A phenylalanine set in a helix, with isoleucine and methionine side chains nearby, is the most distinctive residue of this site on the cyanophage baseplate Pam3 plug gp18 domain-containing protein, from unclassified Caudoviricetes. The binder is a 118-residue nanobody. All structures and binding effects described here are computed, and none is measured.

The target sequence, which may be one domain of the protein: MANNIIIPISSYPDQTFSIELDGIPLQMRVYWSTFNDKMRQLVEEENGPEIYGAWHMDIVGSDIELYGLGIVQGCDIIEPYSIPELGGFFVGNIEGKASEITYDSLGSEHVLMYILKENLQDFYTAIGYRNATI

The starting nanobody: EVQLVESGGGLVQPGGSLTLSCAASGFAIDPFFMAWYRQAPGKKRELVAGIAVDGRTKYMDSVKGRFTISRDNAKNSVYLQMNSLRAEDTAVYYCAARGVGGRIPEYWGQGTLVTVSS

Predicted complex (target, then binder):
Amino acid sequence: MANNIIIPISSYPDQTFSIELDGIPLQMRVYWSTFNDKMRQLVEEENGPEIYGAWHMDIVGSDIELYGLGIVQGCDIIEPYSIPELGGFFVGNIEGKASEITYDSLGSEHVLMYILKENLQDFYTAIGYRNATI
Amino acid sequence: EVQLVESGGGLVQPGGSLTLSCAASGFAIDPFFMAWYRQAPGKKRELVAGIAVDGRTKYMDSVKGRFTISRDNAKNSVYLQMNSLRAEDTAVYYCAARGVGGRIPEYWGQGTLVTVSS
């Protein structure tokens, strides 16, 4: 059984790196993106002045181009794009706690994980996530 | 089917040692926080030791220095080495997988009984 992958995220707010996932060479970008003025106003009314942005990622390969994907909990970030060559991306808390992703937490308390294609169905089942397909 | 199966429990004298094993099937454990809990009669289930996704460990105070948790993701297994056992360590020990993300279900094994008695 092959191990899944913790994506090696540094503390920098904008980082780009090469990675091979399921044998596919990819360029990944992971970055904090600030809300525009209109969005910031709405978020501040709901959440207070400290929430000015969110983490995002890009994934680029020869047949794969995904930009501006929100790094969020509770879903496979790439499932909506139906990429049969890849597994899935999930955010996990390193201790399985329920806590929000913050500017400082990605790469520490929260990790971005890649679940290998061969492991994906079993992982969906184990965490109670909808079946993507067989 | 997702399963966690504990083994290695038994009767041991004070000062003795046991190794508990937990074998997972139906999922890979590597993305999960894995832990050992215990429950003595009439008491609440308590966290004994945990091992994070990245390998960092934590222990309850009363077992630090005596117990060692480890994981072998290639064998899909978690272990608890228990040394210098005391009567108060008597309990049913449960292996558990804690969720990934905020709404991921916890899985528990059936438990294995450890009795420390003369």

Numbering runs sequentially along each chain and follows no antibody scheme. Each variant is made from, and compared with, the best design so far, called the baseline.

## Variant 1: position 56

With leucine in place of Arg56, predicted engagement of the target wanes sharply. In the baseline, this CDR2 arginine only grazes target Ile94 and Ser108, yet with leucine the nanobody cannot be placed reliably on the target. Such light contacts do not explain so large a loss. Arg56 stays.

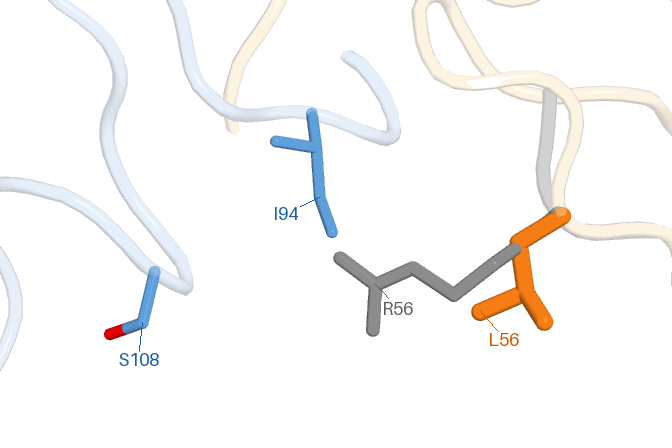
Leucine (orange) in place of Arg56 (gray), laid onto the baseline pose, with target Ile94 and Ser108 in blue. These views use one predicted model apiece and draw its polar contacts as dashes; only those that persist from model to model count as bonds in the text.

## Variant 2: positions 33 and 103

Histidine in place of Phe33, together with leucine in place of Arg103, greatly reduces predicted binding. Binder Phe33, in CDR1, rests against target Glu95, while binder Arg103, in CDR3, brushes target Ile127. The variant has no dependable bound structure, and the loss cannot be assigned to either mutation. Neither is kept.

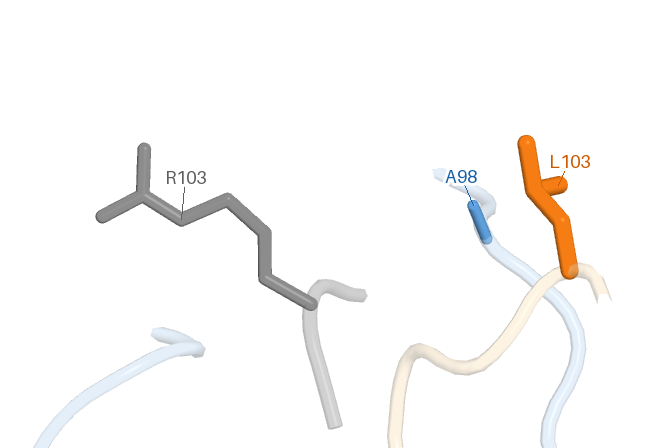
Leucine in place of Arg103, laid onto the baseline pose, with target Ala98.

## Variant 3: position 33

Tyrosine in place of Phe33 is expected to make the binder inferior to the baseline. The phenylalanine ring lies against target Glu95, and tyrosine adds only a hydroxyl, but the binding mode becomes uncertain. Possibly the hydroxyl lacks room, or gives up water without finding a hydrogen-bond partner. Phe33 is retained.

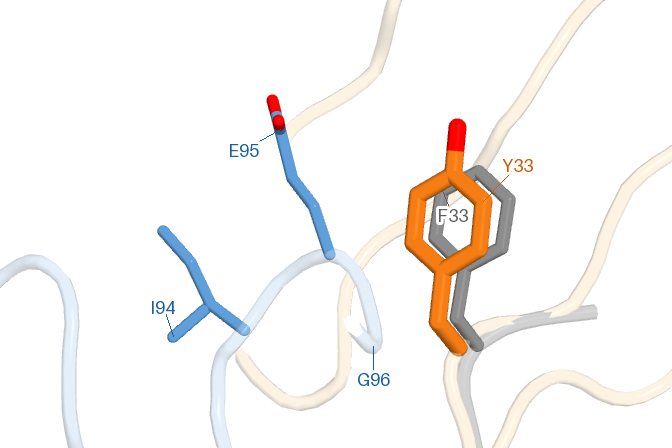
Tyrosine in place of Phe33, with target Ile94, Glu95 and Gly96.

## Variant 4: position 31

If you put threonine in place of Pro31, modelled binding goes down steeply. This CDR1 proline nestles against target Met113, Ile115 and Phe123, a hydrophobic patch that suits its nonpolar ring. With threonine, no convincing complex emerges. A polar hydroxyl probably fits the patch poorly, and the loop may also miss the rigidity of proline. The baseline stands.

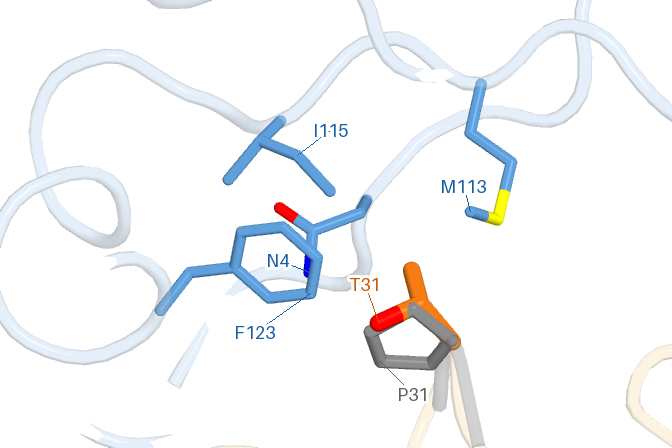
Threonine in place of Pro31, laid onto the baseline pose, with target Asn4, Met113, Ile115 and Phe123.

## Variant 5: positions 27 and 98

For the variant with leucine in place of Phe27 and histidine in place of Arg98, predicted affinity is much lower. Binder Phe27, in CDR1, leans on Ala126 in a target helix, and binder Arg98, in CDR3, lightly meets target Glu95 and Gly96. Both replacements are smaller, but the variant's placement is too uncertain to show which contacts suffer. Both are dropped.

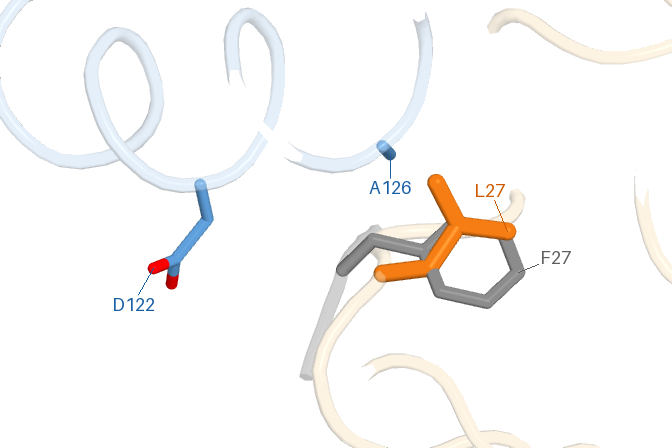
Leucine in place of Phe27, laid onto the baseline pose, with target Asp122 and Ala126.

## Variant 6: positions 33 and 53

With leucine in place of Phe33 and isoleucine in place of Val53, computed binding is severely impaired. Binder Val53, in CDR2, fits against target Ile6 and Ile94 and shares a backbone hydrogen bond with the latter. The variant yields no trustworthy arrangement. Isoleucine might crowd that backbone pairing, or leucine might cover target Glu95 less well than a flat ring does, but the two effects are not separated. Neither mutation goes forward.

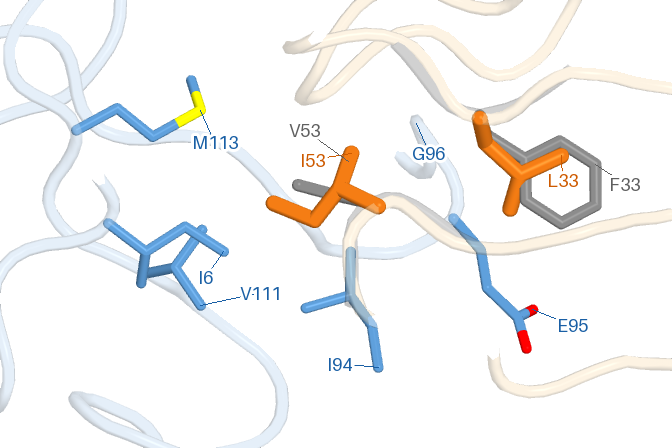
Isoleucine in place of Val53 and leucine in place of Phe33, laid onto the baseline pose, with target Ile6, Ile94, Glu95, Gly96, Val111 and Met113.

## Variant 7: position 27

With tyrosine in place of Phe27, predicted engagement weakens. The original ring touches target Ala126, whose methyl side chain offers nothing to a hydroxyl. That mismatch is a plausible cause, although the tyrosine variant cannot be positioned well enough to confirm it. Phe27 stays.

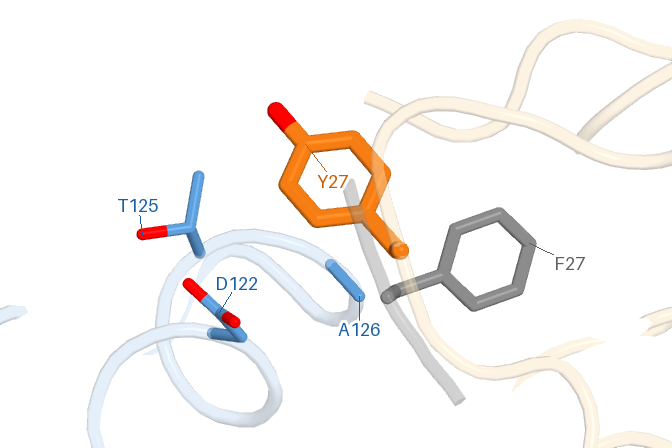
Tyrosine in place of Phe27, with target Asp122, Thr125 and Ala126.

## Variant 8: position 100

What glycine in place of Val100 does to predicted binding is reduce it greatly. In this baseline, Val100 is the only CDR3 residue seated against target Met113 and Phe123. Removing its side chain presumably leaves the loop without a hold on that patch, and no clear binding mode remains. The baseline is unchanged.

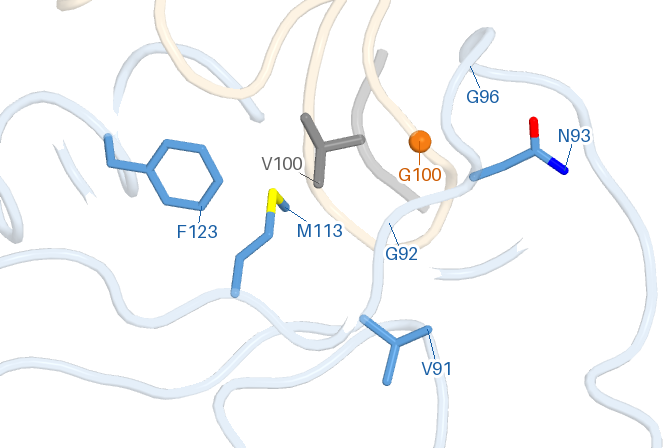
Glycine in place of Val100, laid onto the baseline pose, with target Val91, Gly92, Asn93, Gly96, Met113 and Phe123.

## Variant 9: position 27

Leucine in place of Phe27, on its own, is predicted to leave the binder inferior to the baseline. The ring's contact with target Ala126 gives way to an uncertain complex, suggesting that hydrophobicity alone is not enough here. The loss is smaller than in variant 5, which implies that histidine at binder position 98 adds to the damage there. The leucine is not kept.

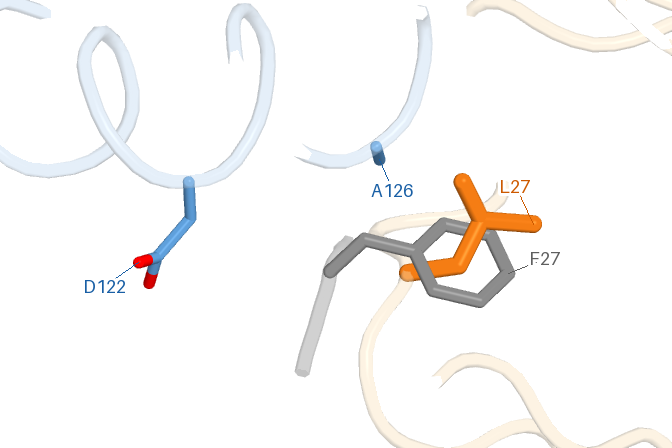
Leucine in place of Phe27, with target Asp122 and Ala126.

## Variant 10: positions 33 and 98

If you put asparagine in place of Phe33 and histidine in place of Arg98, computed binding falls a long way. Both original residues face the target loop around Glu95, and the variant has no well-defined position. It gives up an aromatic surface and most of a positive charge near an acidic residue, and either could matter. Both mutations are discarded.

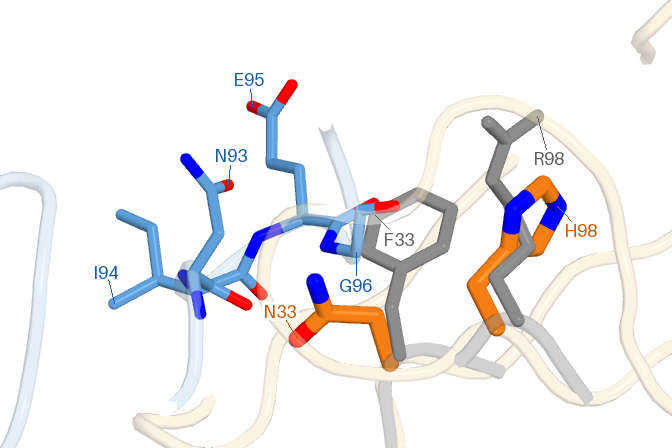
Asparagine in place of Phe33 and histidine in place of Arg98, laid onto the baseline pose, with target Asn93, Ile94, Glu95 and Gly96.

## Variant 11: position 56

For phenylalanine in place of Arg56, predicted affinity is far lower. The arginine's glancing contacts with target Ile94 and Ser108 again say little about why the complex becomes unreliable. Since two different hydrophobic residues fare badly, this peripheral position may prefer a charged or well-hydrated side chain. Arg56 remains.

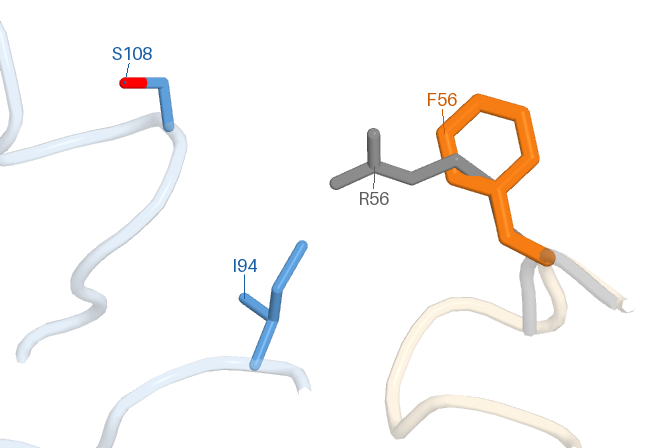
Phenylalanine in place of Arg56, laid onto the baseline pose, with target Ile94 and Ser108.

## Variant 12: position 102

With serine in place of Gly102, modelled binding is badly impaired. This CDR3 glycine only skims target Gln73 and Ala98, and the serine variant finds no credible fit. The contacts leave this unexplained, though the loop may need backbone angles that glycine adopts most easily. Gly102 stays.

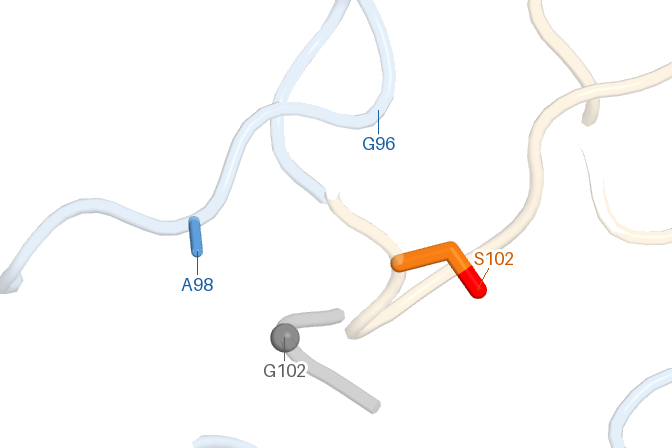
Serine in place of Gly102, laid onto the baseline pose, with target Gly96 and Ala98.

## Variant 13: position 99

With tyrosine in place of Gly99, predicted engagement intensifies. The CDR3 glycine hardly reaches target Gly96, whereas the tyrosine lies against target Phe123 and Ile127. Covering these hydrophobic helix residues with an aromatic ring probably accounts for the gain. Binder Val100 loses its own contact with target Phe123 as its neighbour takes over. This variant becomes the baseline.

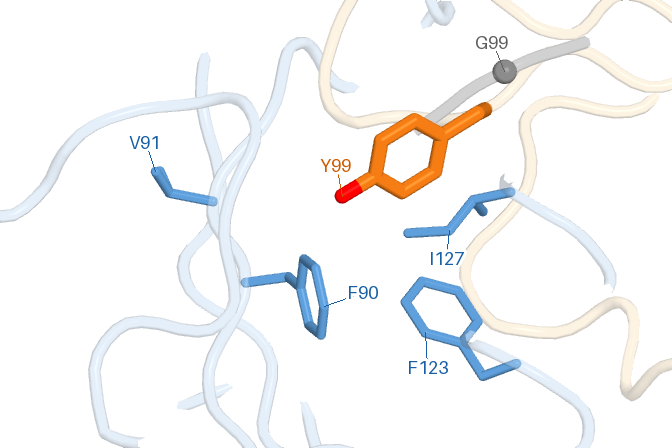
Tyrosine in place of Gly99, with target Phe90, Val91, Phe123 and Ile127.

## Variant 14: positions 27 and 98

Asparagine in place of Phe27, with glutamine in place of Arg98, strongly reduces predicted binding. In the new baseline, binder Arg98 hydrogen-bonds to the backbone of target Glu95 and presses on target Gly96, while binder Phe27 still meets target Ala126. The variant cannot be placed with confidence. Losing the ring, the long charged side chain or both could be responsible, and neither mutation is kept.

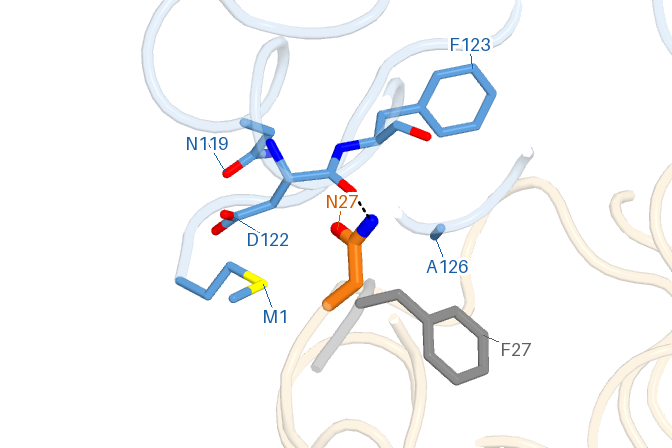
Asparagine in place of Phe27, with target Met1, Asn119, Asp122, Phe123 and Ala126.

## Variant 15: position 100

Glycine in place of Val100, now beside binder Tyr99, is expected to make the binder far superior to the baseline. The valine sits against target Gly92 and Asn93, with a backbone hydrogen bond to the latter. Glycine makes only faint contact with target Gln73, Gly96 and Lys97, while binder Asp54 gains contact with target Ile94.

These contacts alone do not explain the gain. The same mutation is very damaging in variant 8, and the only sequence difference is Tyr99. A reasonable inference is that once tyrosine covers target Phe123, the valine is dispensable and a flexible glycine lets the loop settle with less strain. Gly100 joins the baseline.

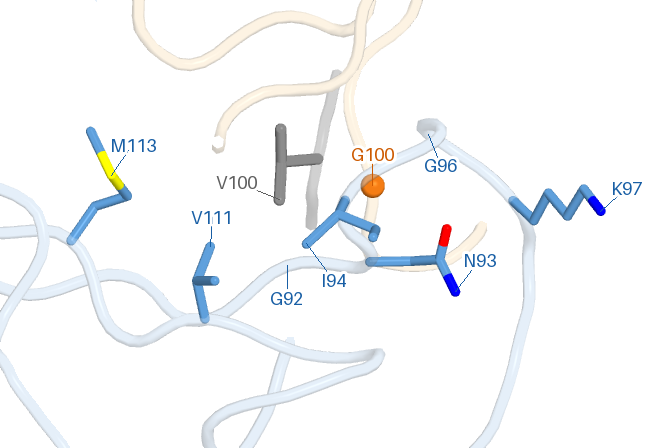
Glycine in place of Val100, with target Gly92, Asn93, Ile94, Gly96, Lys97, Val111 and Met113.

## Variant 16: positions 54 and 105

If you put asparagine in place of Asp54 and valine in place of Pro105, predicted binding goes up greatly. Each position keeps its partner: target Ile94 for position 54 in CDR2, and target Ile127 for position 105 in CDR3. Elsewhere, the backbone of binder Gly100 gains a hydrogen bond to that of target Asn93, and the backbone of binder Gly102 gains one to target Gln73. Binder Ile104 now rests on target Ala98, while binder Phe32 loses contact with target Ile127.

Removing a charge beside an isoleucine may help, as may freeing CDR3 from a proline, but neither mutation is tested alone. Both are carried forward.

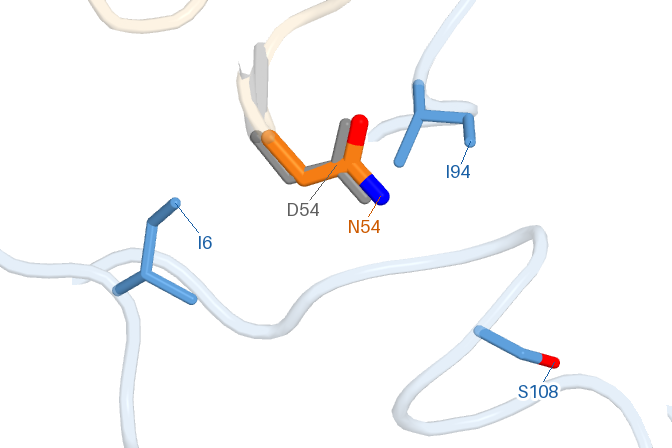
Asparagine in place of Asp54, with target Ile6, Ile94 and Ser108.

## The resulting design

Variant 16 is the best design overall, with far better predicted binding than the start and a confidently modelled interface. It differs from the start by carrying Asn54, Tyr99, Gly100 and Val105.

Its sequence: EVQLVESGGGLVQPGGSLTLSCAASGFAIDPFFMAWYRQAPGKKRELVAGIAVNGRTKYMDSVKGRFTISRDNAKNSVYLQMNSLRAEDTAVYYCAARYGGGRIVEYWGQGTLVTVSS

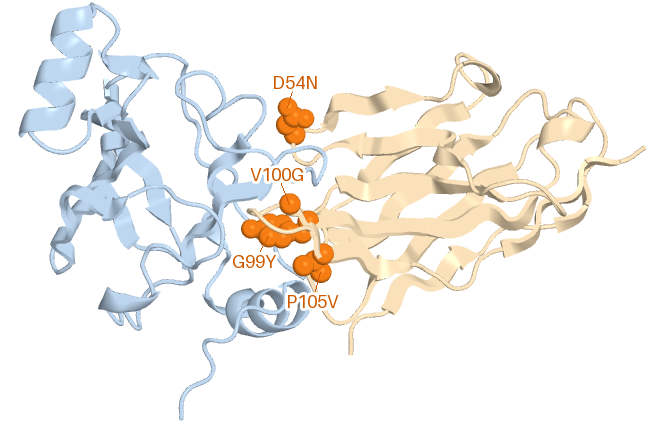
The whole final complex, with the target in pale blue, the binder in pale orange and the side chains that differ from the start as orange spheres.

## What this target wants from a binder

The predictions favor nonpolar cover for target Met113, Ile115, Phe123 and Ile127, supplied by binder Pro31, Phe32, Tyr99 and Val105. They also favor plain phenylalanine rings at binder positions 27 and 33, against target Ala126 and Glu95 respectively. Around target Ile94 and Glu95, the model pairs the binder's compact Val53 and neutral Asn54 with a salt bridge from its Lys58 and hydrogen bonds from its Arg98. Glycines at binder positions 100 to 102 let the CDR3 backbone bond to target Asn93, Gly74 and Gln73.

In the binder, the predictions argue against tyrosine at 27 or 33, leucine at 27, threonine at 31, hydrophobic residues at 56 and serine at 102. Replacing Arg98 also looks unfavorable, though it is only tried alongside other mutations. Glycine at 100 is favored only with tyrosine at 99, which suggests keeping a hydrophobic contact until another residue can take over its job.